# Design review: a nanobody against a Planococcaceae DUF2007 protein

## The starting design and how it sat

The target was a DUF2007 domain-containing protein from Planococcaceae, and the binder was a nanobody (VHH) of 116 residues.

Target sequence: MLFSKHKCLIYTAFGNEKYYRVVNKLIEYGVSYETVSISRPSLNVNFARNNTTQYDIYVKEEDKHKAQQVIHV

Starting nanobody: EVQLVESGGGQVETGGSLRLSCQASGSISSVEAYAWFRQRPGKEREFVATIFVPEGVTTYGSSVKGRFTISRDNAKSTVYLQMNSLKPEDTAVYYCYAAMSGSSSWGQGTQVTVSS

All structures and changes in binding described here were computed, and none was measured. Residues are numbered sequentially along each chain, without an antibody numbering scheme.

The nanobody sat across a target helix and the neighbouring loop and strand. On the helix, F52 of CDR2 lay against target Y20, V23, N24 and I27. Binder E55 also touched target Y20, binder T59 hydrogen-bonded to target N24, and the framework residues F37 and F47 rested on target E28. In CDR3, Y97 and A99 met target I27, with A99 also reaching target Y33.

The remaining contacts were polar. E32 of CDR1 hydrogen-bonded to target Y19 and Y33. Binder S101 bonded to the backbone of target T35, and binder G102 shared a main-chain hydrogen bond with target Y33.

Each step edited the best nanobody so far, called the template, and was judged against it.

## The rim of the interface in CDR3 and CDR2

Step 1 made S104R in CDR3, which was predicted to leave binding about the same. The serine had only grazed target S32, whereas the arginine hydrogen-bonded to it and to the backbone of target G30. Binder F37, however, lost its contact with target E28. That loss, or the cost of ordering a long, well-hydrated side chain, may have cancelled the gain. The edit was not kept.

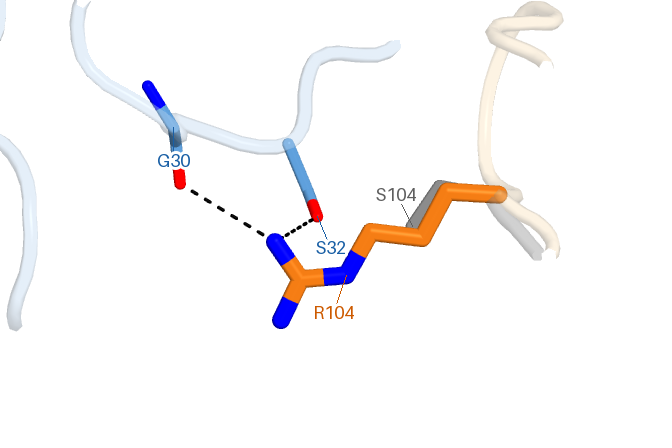
S104R beside target G30 and S32, with the old side chain in gray, the new one in orange and target residues in blue. Dashes in these pictures mark polar contacts in a single prediction; the discussion ignores those that don't recur across predictions.

In step 2, E55P in CDR2 made no appreciable difference to predicted binding. The glutamate had leaned on target Y20, and the proline had no lasting contact with the target. This suggested that the original contact contributed little on balance. The template stayed as it was.

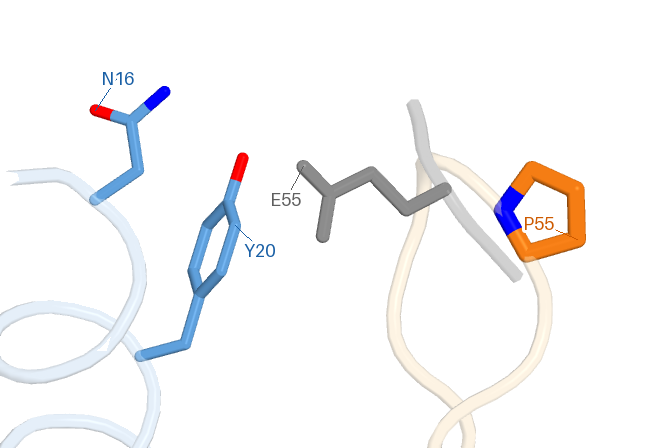
E55P with target N16 and Y20.

Step 3 introduced V57P, also in CDR2, and it was predicted to improve binding. The valine had made no consistent contact, but the proline settled against target Y20. Proline rings pair well with aromatic faces and also restrict the backbone, so either effect could have helped. The edit was carried into the template.

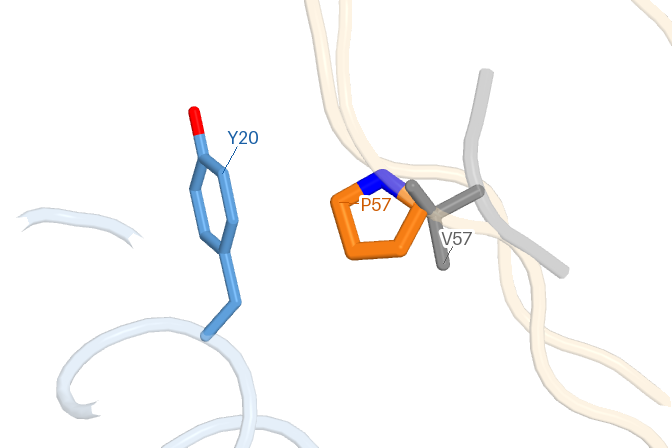
V57P with target Y20.

## CDR1 and CDR3 around target Y33 and I27

E32W in CDR1, the edit of step 4, was predicted to impair binding severely. The glutamate had hydrogen-bonded to target Y19 and Y33 while resting against the latter. The variant could not be placed reliably on the target, so its contacts were unknown. Tryptophan cannot accept hydrogen bonds from tyrosine hydroxyls as a carboxylate does, and it was probably too bulky as well. The template kept E32.

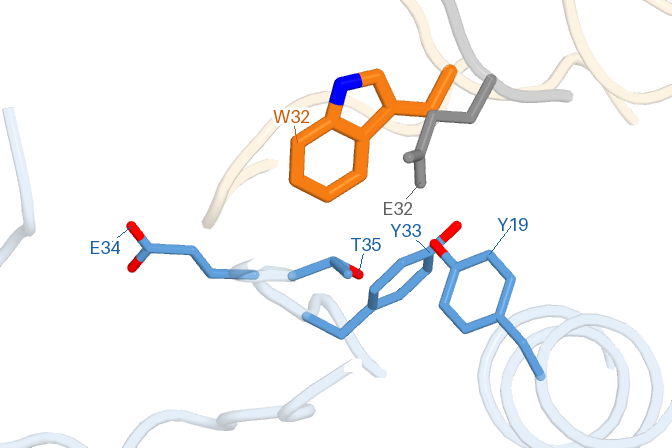
E32W with target Y19, Y33, E34 and T35.

Step 5 made Y97L at the base of CDR3 and was predicted to improve binding. The tyrosine had pressed against target I27, which the leucine only brushed. Elsewhere, binder T59 lost its hydrogen bond to target N24, and binder A99 lost contact with target Y33. These losses did not explain the gain, although a smaller side chain may have let the surfaces sit together more easily. L97 joined P57 in the template.

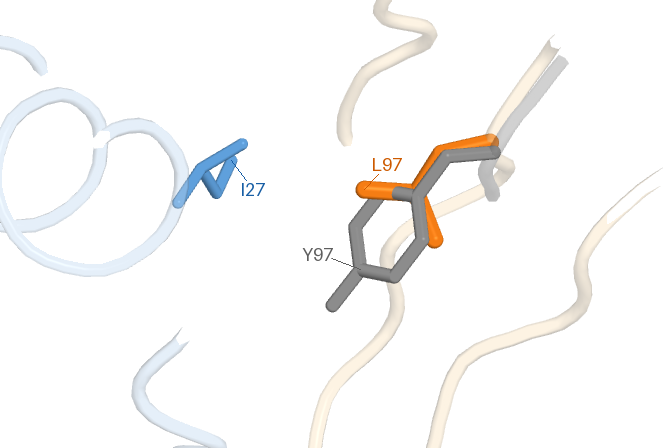
Y97L with target I27.

In step 6, G102N in CDR3 was predicted to impair binding. The main-chain hydrogen bond to target Y33 survived, and the new side chain added a contact with target E34. With the two backbones so close, the amide may have been crowded, or partly stripped of water without gaining a hydrogen bond of its own. The glycine was retained.

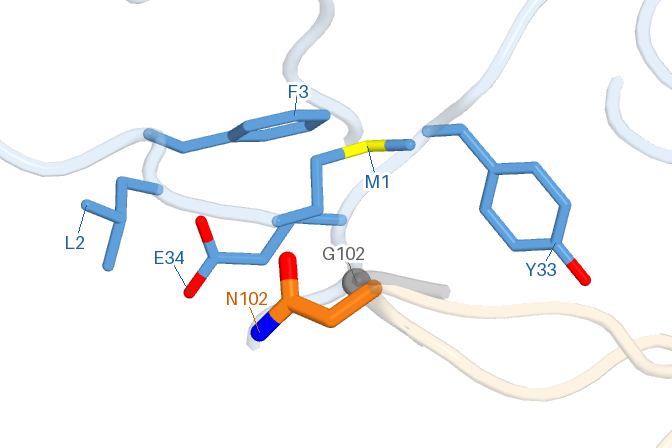
G102N with target M1, L2, F3, Y33 and E34.

## CDR2 on the target helix

Step 7 made P57S, which was predicted to impair binding greatly. The serine gave up the proline's contact with target Y20, and a hydrogen bond that binder T50 made to target N24 in the template disappeared too. Binder P54 and E55 came to rest on target Y20 instead, without making up the loss. The rearrangement suggested that P57 helped shape the loop besides touching the tyrosine. The proline stayed.

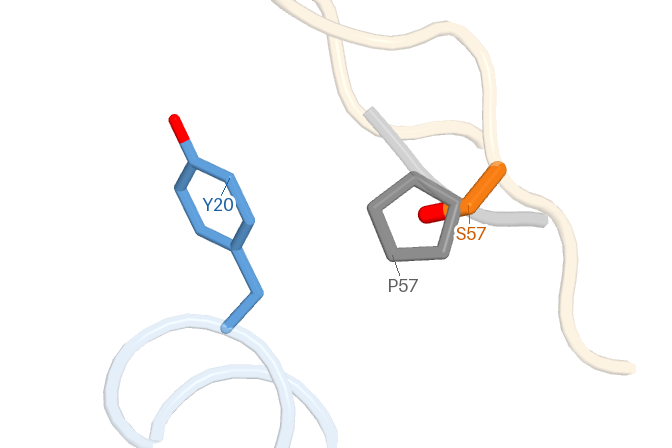
P57S with target Y20.

F52M followed in step 8 and was predicted to impair binding. The phenylalanine had spanned target Y20, V23, N24 and I27, but the methionine reached only Y20 and N24. Binder F37 also came off target I27, and binder P57 off target Y20, while binder T59 traded its packing against target N24 for a hydrogen bond. A flexible chain appeared to cover this largely nonpolar patch less well than a broad, rigid ring. The edit was dropped.

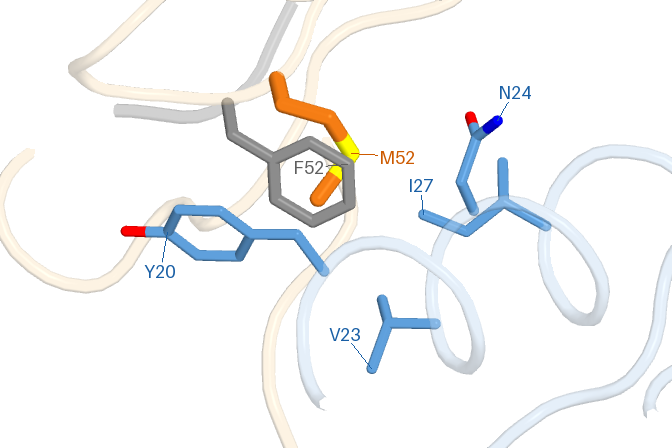
F52M with target Y20, V23, N24 and I27.

## CDR3 beside the target strand

Step 9, S101T, was predicted to impair binding. Serine and threonine both hydrogen-bonded to the backbone of target T35, so the contacts offered no explanation. One possibility was that the added methyl group fitted poorly so near the target's main chain. S101 remained in the template.

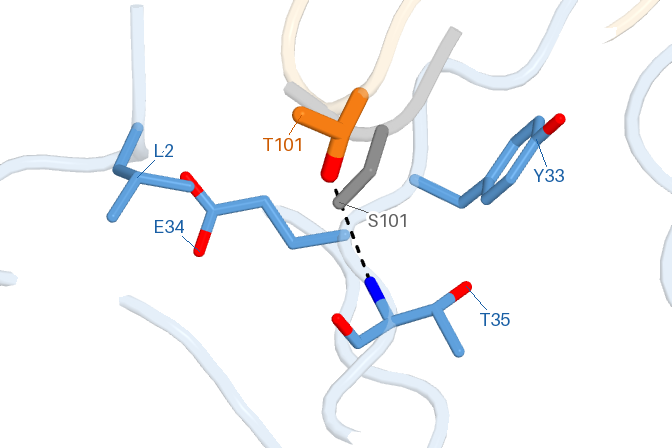
S101T with target L2, Y33, E34 and T35.

Step 10 tested G102D, and the edit was predicted to impair binding strongly. Like the asparagine before it, the aspartate kept the backbone bond to target Y33 and lay against target E34, but it also brought a negative charge close to that glutamate. Because asparagine and aspartate are nearly the same size, repulsion was a plausible reason for the larger penalty. The template was unchanged.

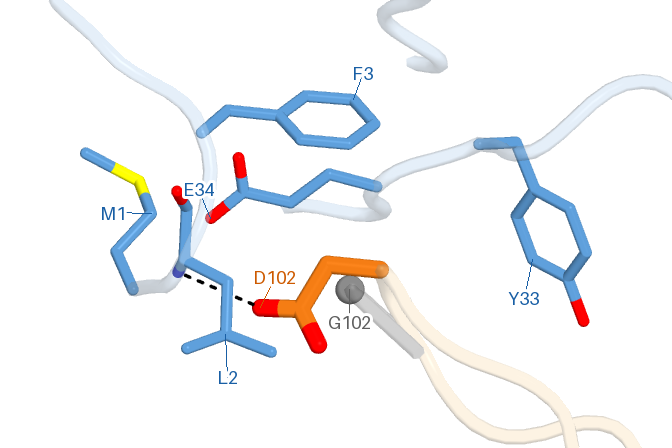
G102D with target M1, L2, F3, Y33 and E34.

## CDR1 and CDR2 among the target's tyrosines

In step 11, E32N in CDR1 was predicted to impair binding. The asparagine lost the hydrogen bonds to target Y19 and Y33 and only skimmed the latter. Further away, binder F37 lost contact with target I27, and binder S101 lost its bond to the backbone of target T35. A shorter, neutral amide was probably a poorer partner for the two hydroxyls, and the wider losses suggested that this position helped seat the nanobody. The edit was set aside.

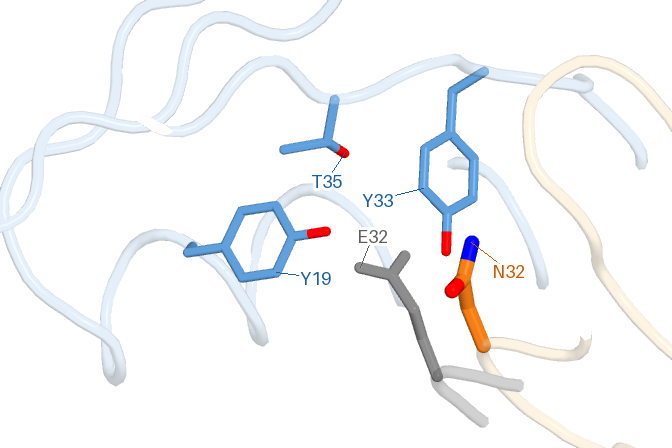
E32N with target Y19, Y33 and T35.

The edit in step 12 was F52L in CDR2, which was predicted to impair binding. The leucine still touched target Y20 but no longer reached V23, N24 or I27 on the helix. As with methionine, binder T59 switched from resting on target N24 to hydrogen-bonding with it. Hydrophobicity alone seemed insufficient without the reach and flat face of the ring, and F52 was kept.

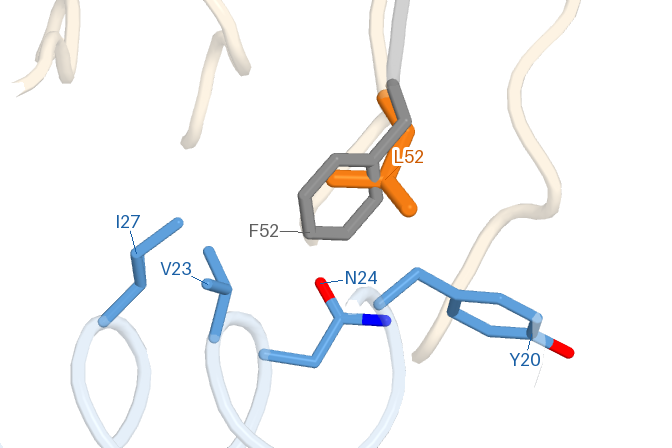
F52L with target Y20, V23, N24 and I27.

Step 13 combined E32D in CDR1 with T59Y in CDR2, and together they were predicted to improve binding. The aspartate preserved the hydrogen bonds to target Y19 and Y33, and it rested on Y19 where the glutamate had rested on Y33. At binder position 59, the threonine had touched only target N24, whereas the tyrosine extended over target Y20, R21 and N24.

Aspartate held bonds that the similarly sized asparagine had lost, which pointed to the carboxylate mattering more than length. The tyrosine may have helped by covering more of the helix. Neither edit was tested alone, so the gain could not be assigned to either, and both entered the template.

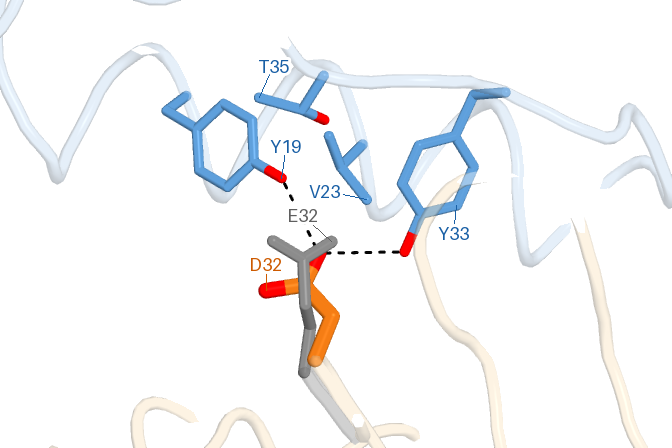
E32D with target Y19, V23, Y33 and T35.

Step 14 paired A35I in CDR1 with P57I in CDR2, a combination predicted to impair binding sharply. In the template, the alanine had lightly touched target I27 and the proline had lain on target Y20. No dependable bound arrangement emerged for the variant. Isoleucine might have overfilled the space at position 35, or failed to hold the loop as proline did at position 57, but the two could not be separated. Neither edit was kept.

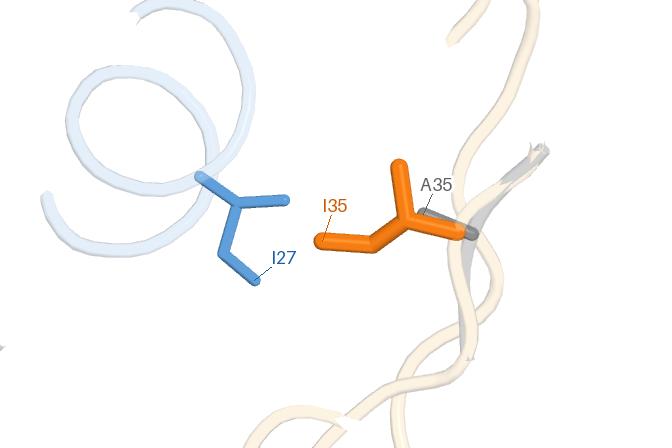
A35I, laid onto the earlier design's pose, with target I27.

## CDR2 and CDR3 across the helix and strand

F52V in CDR2 and S103R in CDR3, made together in step 15, were predicted to impair binding by a wide margin. Of the phenylalanine's contacts, the valine retained only target Y20. Binder D32 also lost its hydrogen bond to target Y19, and binder Y59 came away from target Y20. The serine at 103 had no stable contact, and the arginine merely grazed target M1. The lost helix coverage echoed the other replacements of F52, though the arginine could have shared in the penalty. The template stood.

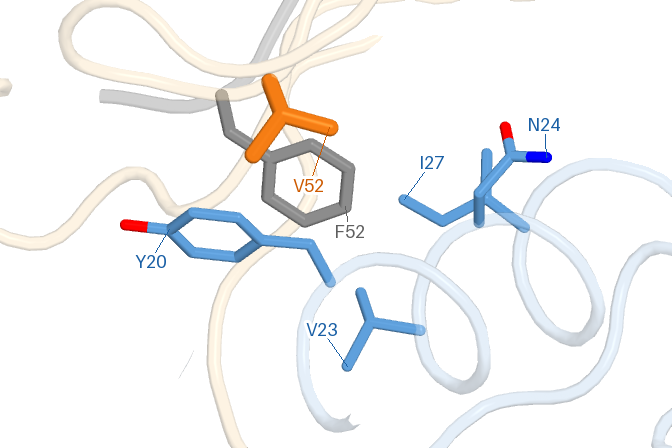
F52V with target Y20, V23, N24 and I27.

Step 16 made S101D and G102F in CDR3, and the pair was predicted to impair binding severely. The aspartate lost the serine's bond to the backbone of target T35 and put a negative charge near target E34. The phenylalanine kept the main-chain bond to target Y33 and touched target K7, S32, Y33, E34, Y58, V59 and K60. The nanobody shifted, however, and its F37 left target E28. The many new contacts may have reflected a bulky ring pushing the binder out of place, though its effect could not be separated from that of the charge. Both edits were discarded.

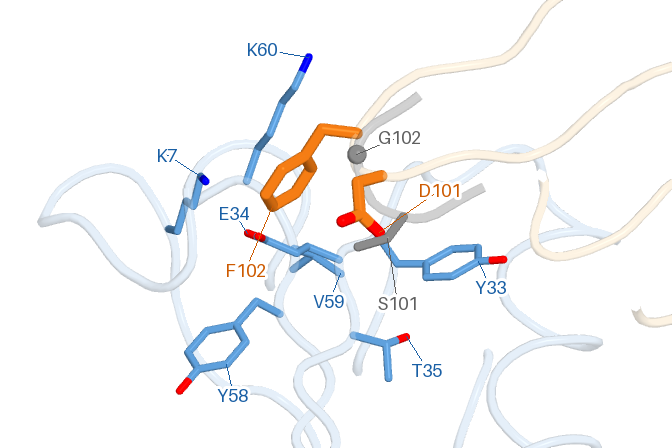
G102F and S101D with target K7, Y33, E34, T35, Y58, V59 and K60.

## The whole interface

The best design was the template from step 13, carrying E32D, V57P, T59Y and Y97L. Together these edits were predicted to improve binding greatly over the starting design, and the interface was modelled with confidence.

Final nanobody: EVQLVESGGGQVETGGSLRLSCQASGSISSVDAYAWFRQRPGKEREFVATIFVPEGPTYYGSSVKGRFTISRDNAKSTVYLQMNSLKPEDTAVYYCLAAMSGSSSWGQGTQVTVSS

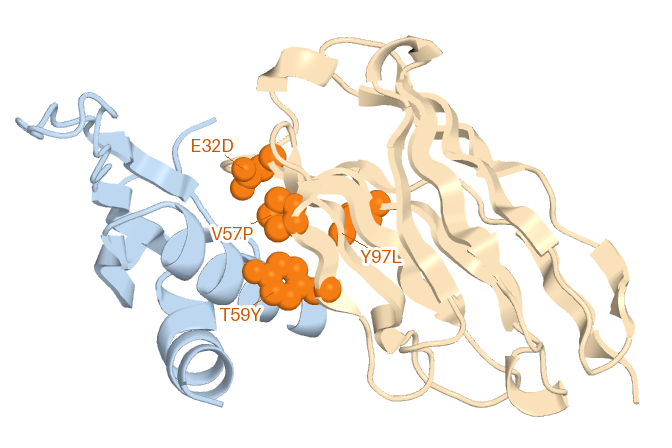
The final complex, with the target in pale blue, the binder in pale orange and the side chains that differ from the start as orange spheres.

On the target helix, the predictions favored ring-shaped side chains from CDR2: F52 across target Y20, V23, N24 and I27, P57 on target Y20 and, in combination with D32, Y59 over target Y20, R21 and N24. Around them, binder T50 hydrogen-bonded to target N24, while binder F37, F47 and A99 between them covered target I27 and E28. Leucine was preferred to tyrosine at binder position 97, for reasons the contacts left unclear.

On the polar side, the predictions favored a carboxylate at binder position 32 to bridge target Y19 and Y33, and the small residues S101 and G102 to meet the backbone of target T35 and Y33. They disfavored variants with a non-aromatic residue at binder position 52, a neutral or bulky one at 32, a replacement for P57, or larger side chains at 101 and 102, especially acidic ones near target E34. Extra hydrogen bonds at the rim, from binder position 104, brought no predicted benefit.